# Nanobody side chains at the surface of an OmpR/PhoB-type domain

The target was a bacterial OmpR/PhoB-type domain-containing protein.

Target sequence: MLILTFEDSEEEILNHIISCVNTGARAFQVIENAKTNLSFNGLEIDNINRLVRKQKQEIDLTFTEFEILYLLANNLGRVFSKEQIYDIVWKESYSGDYNIVMSHIRNLREKIEDNPSKPIYIQTVWGVGYRFNKNLSSGL

Starting nanobody, numbered sequentially along the chain: QVQLVESGGGLVRTGGSLRLSCAASGSVDERDFFKWYRQAPGLQREWIATIISENSIYYASSVEGRFTGSRENEETVYLYLNNLEPEDTAVYYCEVLVHKSGKRYWGQGTQVTVSS

Predicted structure:
Amino acid sequence: MLILTFEDSEEEILNHIISCVNTGARAFQVIENAKTNLSFNGLEIDNINRLVRKQKQEIDLTFTEFEILYLLANNLGRVFSKEQIYDIVWKESYSGDYNIVMSHIRNLREKIEDNPSKPIYIQTVWGVGYRFNKNLSSGL
Amino acid sequence: QVQLVESGGGLVRTGGSLRLSCAASGSVDERDFFKWYRQAPGLQREWIATIISENSIYYASSVEGRFTGSRENEETVYLYLNNLEPEDTAVYYCEVLVHKSGKRYWGQGTQVTVSS
């Protein structure tokens, strides 16, 4: 099985490959993961390889920290409650202590923010939840 | 305070398609998440999809590529079931997580039966 992934800017190349394969007598499956890289003020998030770079230096995130970061960054400006974050990231119906989300957010900020006490990437909306700052440049 | 009604289930042959609907009544808004689950006889409920918004939808690996979710508005979501197989036979449930309260609501389900 061959799996190819492409960024949004590579849609033209993807279409050429699909065209070439479709002219053969072979069926294939296109896996929809074309947009995988997000970039914000020197923070780069690669969903396919699960890599995060800050100022071109790789940052080692846990599985959960990466999932939270990507969720927020892929939904710019949308506020997620801790319950919503838990539901998506842990992928289960859980009625326990959603406050573990707060601990993961703190640890994530320690790793990606220049000043975790005054974060610019992952913002708290007091009384509501968390969001990724929509006012950061996203590579255009 | 929120009621969910699933519909669109039925009997279909292998390879067939169905569209399930979930309609919420009560106070829901655009920030509330909808989820689809299914439960086959004797098995635990299986998560299938989470619908955050029109452009942000997550799928279980078991159905990715065959099932497609969509959100029509604040109160209505769909699940398109394509290339159905007998193992897709289950009761399909919709759930909403209300962001303000953190409370979950779900309906009675809609039966999908896939014959060979």

All structures and effects on binding were predictions, obtained by evaluating computer-built interfaces, and none was measured.

## CDR3 and CDR2 at the target's helices and loops

The first variant, p.Gly102Arg in CDR3, scored above the starting design. With glycine, the model had found no reliable placement for the nanobody. With arginine it did, and the new side chain lay against the target's helical Glu83 and formed a salt bridge with it. Pairing these opposite charges probably helped anchor the loop. This variant became the current lead.

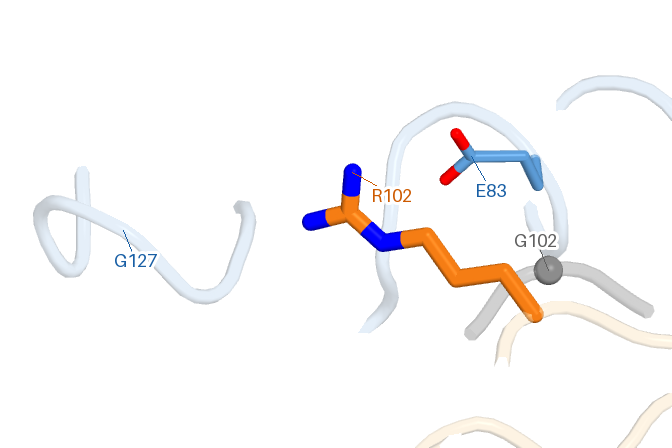
The p.Gly102Arg replacement near target Glu83 and Gly127, with the old residue in gray, the new side chain in orange and target residues in blue. Here and below, any dashes link polar atoms that lie close in one sampled model; only those that persist from model to model count as bonds in the text.

With p.Ile52Glu in CDR2, predicted binding was far weaker than for the current lead. Binder Ile52 had rested against target Arg78, Phe80 and Ile88, whereas the glutamate variant could not be placed with confidence. Despite the nearby arginine, burying a charge in this largely nonpolar patch was probably costly. Ile52 stayed.

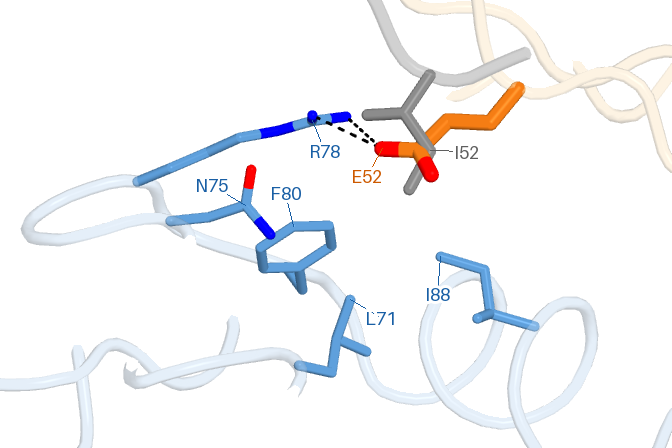
The p.Ile52Glu replacement with target Leu71, Asn75, Arg78, Phe80 and Ile88.

The CDR3 replacement p.His99Leu left predicted affinity about the same. Histidine had only grazed target Gln84, while leucine lay against Ser81, Gln84 and Val128. Elsewhere, binder Phe33 lost its contact with target Asp87, which may have offset the gain. The current lead was unchanged.

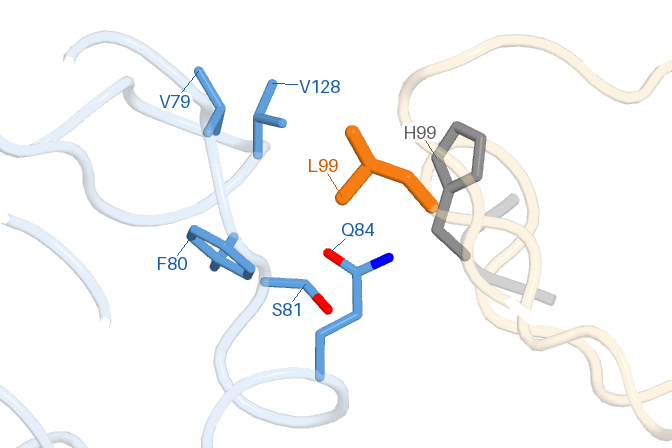
The p.His99Leu replacement with target Val79, Phe80, Ser81, Gln84 and Val128.

Combining CDR1 and CDR3 replacements in p.Glu30Ser + p.Arg102Gly made the nanobody less likely to bind, by the model. In the current lead, the backbone of Glu30 hydrogen-bonded to target Arg78, and Arg102 paired with target Glu83. The variant had no dependable binding position. Losing the arginine was a plausible cause, given the first variant, but the effect of Ser30 was not isolated. Neither replacement was kept.

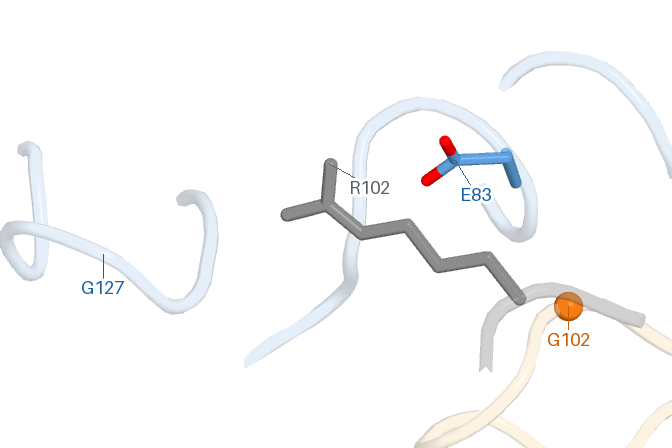
The p.Arg102Gly replacement with target Glu83 and Gly127.

Predicted affinity decreased with p.Ser56Ala in CDR2. The serine had formed a hydrogen bond with Asn75 in a target loop, and with alanine the placement of the nanobody became uncertain. Alanine lacks the hydroxyl and offers little extra surface in exchange, which may explain the loss. Ser56 was retained.

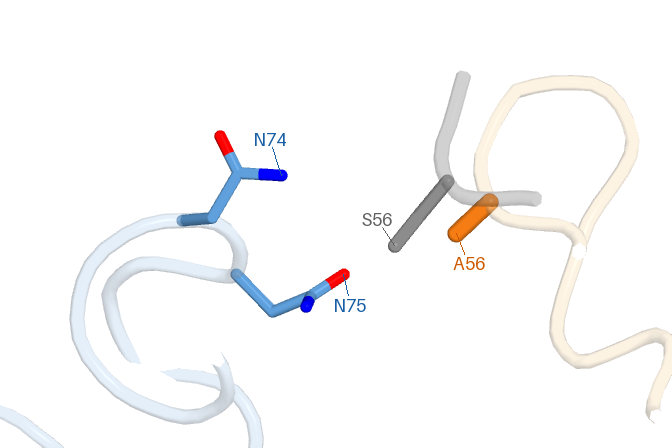
The p.Ser56Ala replacement with target Asn74 and Asn75.

## Around target Ile88, Asn75 and Gln84

With p.Phe33Val + p.Thr50Ile, in CDR1 and CDR2, the modelled interaction got much stronger. Binder Phe33 had contacted target Gln84, Asp87 and Ile88, and the smaller valine kept Gln84 and Ile88. Binder Thr50 had scarcely reached target Ile88, whereas isoleucine packed against it, as binder Tyr58 now did too. The pair seemed to build a better-fitting hydrophobic surface around this helical residue, although neither replacement could be credited alone. Both entered the current lead.

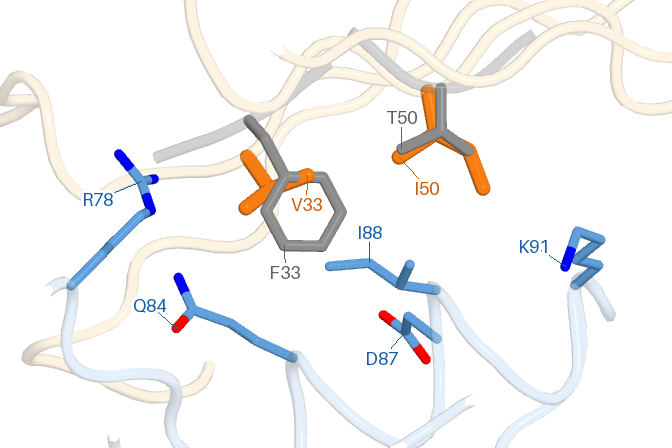
The p.Phe33Val + p.Thr50Ile replacements with target Arg78, Gln84, Asp87, Ile88 and Lys91.

The CDR2 variant p.Ser56Tyr scored below the current lead. Its ring exchanged the hydrogen bond to target Asn75 for packing against Tyr70, Leu71 and Asn75. Binder Tyr58 and His99 also gained contacts, but binder Glu30 and Ile52 lost interactions with target Arg78. Accommodating the ring may have cost more than the added surface repaid, and the variant was dropped.

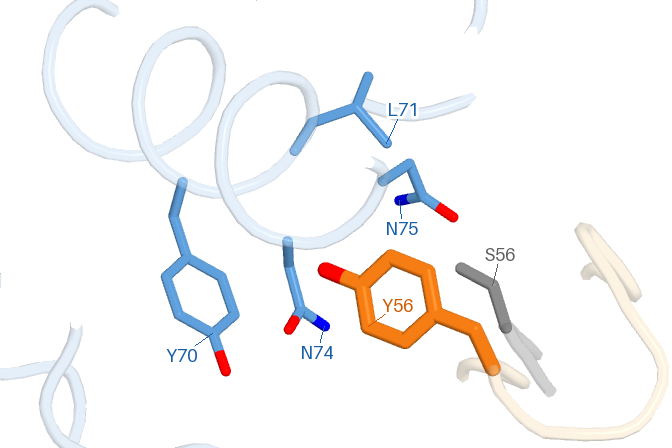
The p.Ser56Tyr replacement with target Tyr70, Leu71, Asn74 and Asn75.

When p.His99Leu was tried again, now alongside Val33 and Ile50, predicted affinity increased. In place of histidine's marginal contact with target Gln84, leucine nestled against Phe80, Ser81, Gln84 and Val128. The backbone of binder Leu97 also gained a hydrogen bond to target Gln84. This time leucine reached the aromatic Phe80 and no contact was lost elsewhere, suggesting that its value depended on the surrounding binder residues. Leu99 joined the current lead.

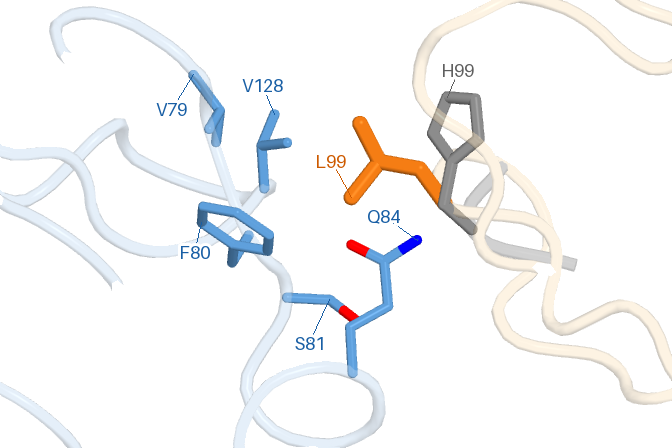
The p.His99Leu replacement among target Val79, Phe80, Ser81, Gln84 and Val128.

## The acidic face at target Glu83 and Asp87

With p.Lys35Arg in CDR1, predicted binding was essentially unchanged. Lysine had only skimmed target Asp87, Glu92 and Ser93. Arginine formed a salt bridge with Asp87, packed against Asp87 and Tyr94, and hydrogen-bonded to Tyr94 and the backbones of Asp87 and Lys91. These richer contacts with the target did not explain the flat result. The current lead kept Lys35.

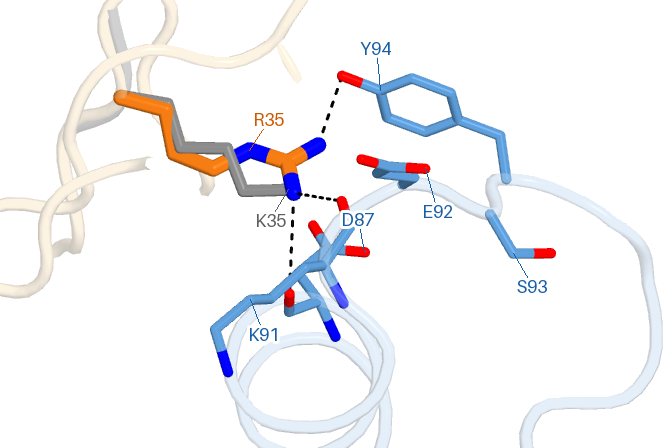
The p.Lys35Arg replacement with target Asp87, Lys91, Glu92, Ser93 and Tyr94.

The variant p.Ser56Phe + p.Leu97Lys, in CDR2 and CDR3, scored about level with the current lead. Phenylalanine gave up the hydrogen bond to target Asn75 and leaned on Tyr70 and Asn74. Lysine preserved leucine's packing against target Glu83, Gln84 and Asp87 and its backbone hydrogen bond to Gln84, while adding a salt bridge to Asp87. Binder Ile52 no longer packed against target Arg78. Gains and losses may have cancelled, or both replacements may have been neutral. Neither was carried forward.

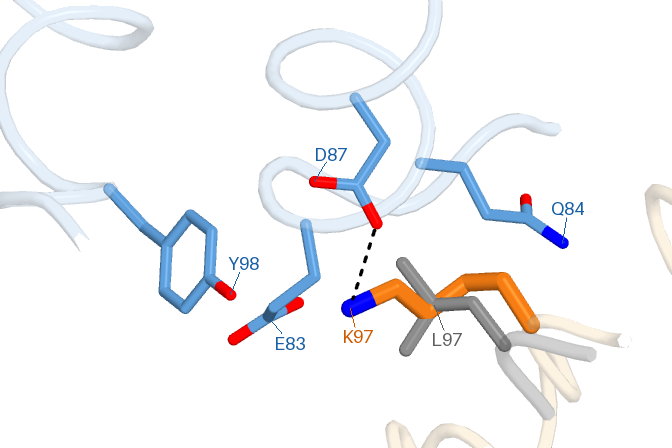
The p.Leu97Lys replacement with target Glu83, Gln84, Asp87 and Tyr98.

With p.Arg104Thr in CDR3, the modelled interaction got weaker. Arginine had formed a salt bridge with target Asp87, lain against Ser93 and hydrogen-bonded to Tyr98, while threonine hardly reached Asp87. Binder Lys35 gained a hydrogen bond to the backbone of target Asp87, but binder Val33, Ile52 and Tyr58 all lost interactions. A long, positive side chain appeared to suit this acidic site and perhaps steadied the wider interface. Arg104 remained.

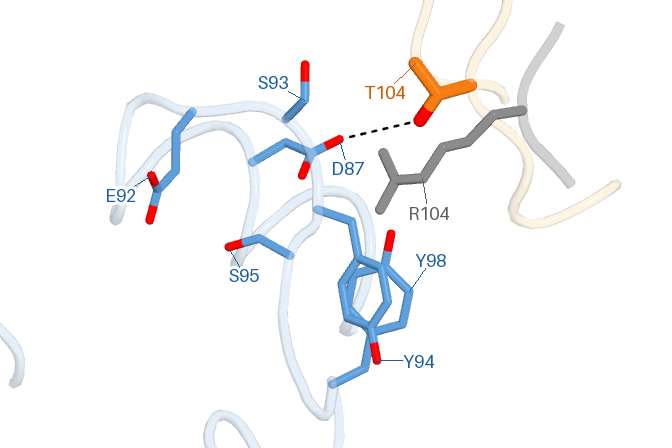
The p.Arg104Thr replacement with target Asp87, Glu92, Ser93, Tyr94, Ser95 and Tyr98.

The CDR3 replacement p.Arg102Leu decreased predicted affinity sharply. Leucine still lay against target Glu83 but could not form the salt bridge. Together with the glycine results, this suggested that the position needed charge pairing and that bulk alone was insufficient. The current lead kept Arg102.

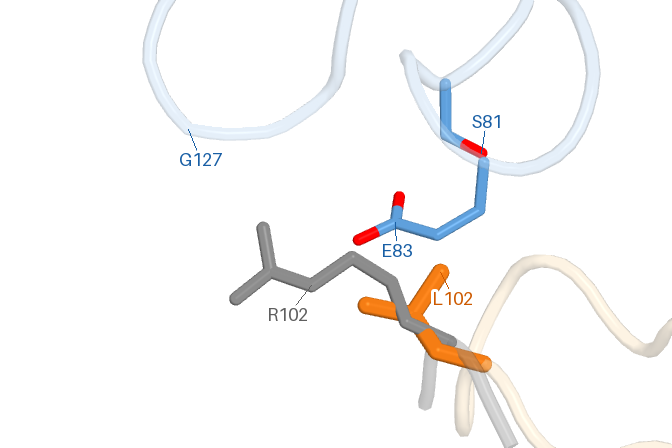
The p.Arg102Leu replacement with target Ser81, Glu83 and Gly127.

The CDR1 variant p.Lys35Leu was far less likely to bind, by the model. Although lysine had made only glancing contact with target Asp87, Glu92 and Ser93, leucine left the nanobody without a reliable placement. Since arginine had been tolerated, a positive charge near this acidic surface probably mattered more than any particular contact. Lys35 stayed.

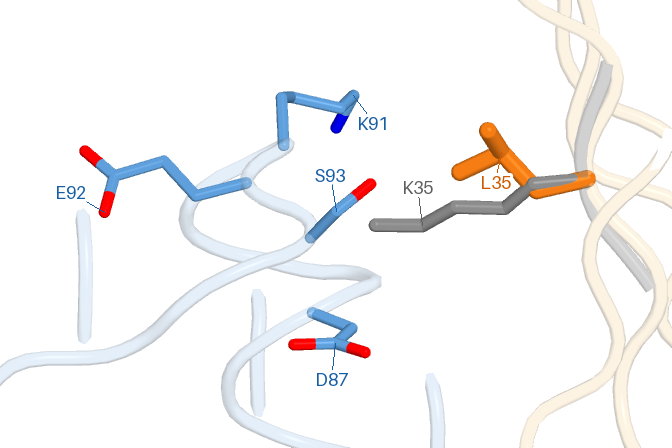
The p.Lys35Leu variant laid onto the earlier design's pose, with target Asp87, Lys91, Glu92 and Ser93.

## The interface margins in CDR2 and CDR3

The CDR2 replacement p.Ser53Gln scored far below the current lead. Serine had lightly touched target Asn75 and Arg78. Glutamine brushed only Arg78, and the nanobody shifted on the target. Binder Arg31 gained hydrogen bonds to target Gln84 and the Val79 backbone, and binder Ile52 reached Gln84. However, binder Glu30 and Arg31 lost their backbone hydrogen bonds to target Arg78, and binder Val33 came away from target Ile88. The longer side chain may not have fitted the earlier arrangement, and it was not kept.

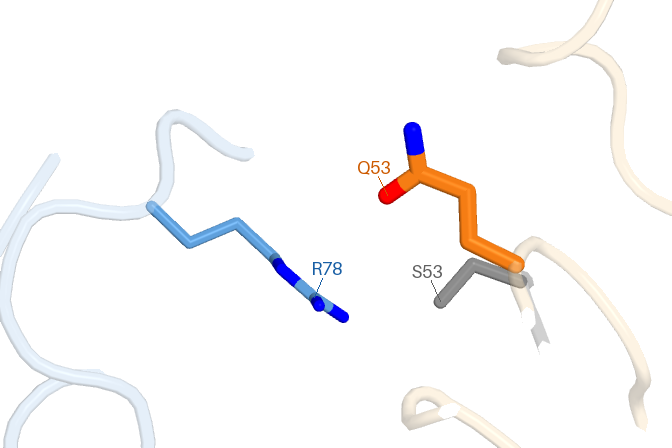
The p.Ser53Gln replacement near target Arg78, with the old binder laid onto the new pose.

With p.Val98Met in CDR3, predicted binding was stronger. Both valine and methionine made only faint contact with target Gln84, so the contacts did not explain the gain. An effect on the shape of the binder's own loop was possible. Met98 was carried forward.

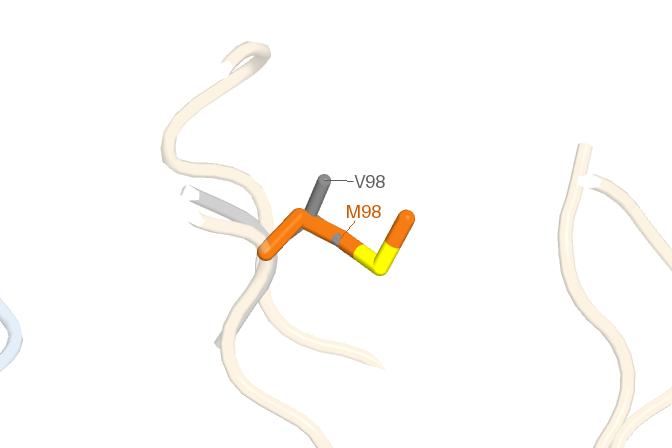
The p.Val98Met replacement, with no target residue near enough to be drawn.

## The assembled interface

The best design overall carried p.Phe33Val + p.Thr50Ile + p.Val98Met + p.His99Leu + p.Gly102Arg. It scored far above the starting nanobody, and its interface was modelled with confidence.

Final sequence: QVQLVESGGGLVRTGGSLRLSCAASGSVDERDVFKWYRQAPGLQREWIAIIISENSIYYASSVEGRFTGSRENEETVYLYLNNLEPEDTAVYYCEVLMLKSRKRYWGQGTQVTVSS

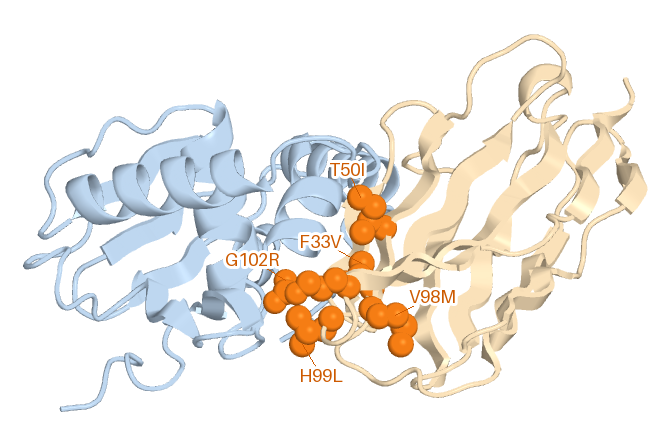
The whole final complex, with the target in pale blue, the binder in pale orange and side chains that differ from the start as orange spheres.

The predictions favored a binder that combined hydrophobic packing with positive charge. Binder Val33, Ile50, Ile52 and Tyr58 surrounded target Ile88, while binder Leu97 and Leu99 covered target Gln84, with Leu99 extending to Phe80 and Val128. The acidic face was best served by long, basic side chains on the binder: arginine at 102 for target Glu83, and arginine at 104 with lysine or arginine at 35 for target Asp87. Near target Asn75 and Arg78, the favored design kept small, polar serines at binder positions 53 and 56, along with backbone hydrogen bonds from binder Glu30 and Arg31. Methionine was preferred to valine at binder position 98, for reasons that remained unclear.

The predictions argued against a negative charge at binder position 52, uncharged replacements at 35, 102 or 104, glutamine at 53, and alanine or tyrosine at 56. Added contacts alone did not assure stronger predicted binding, particularly when existing interactions with target Arg78 were lost in exchange.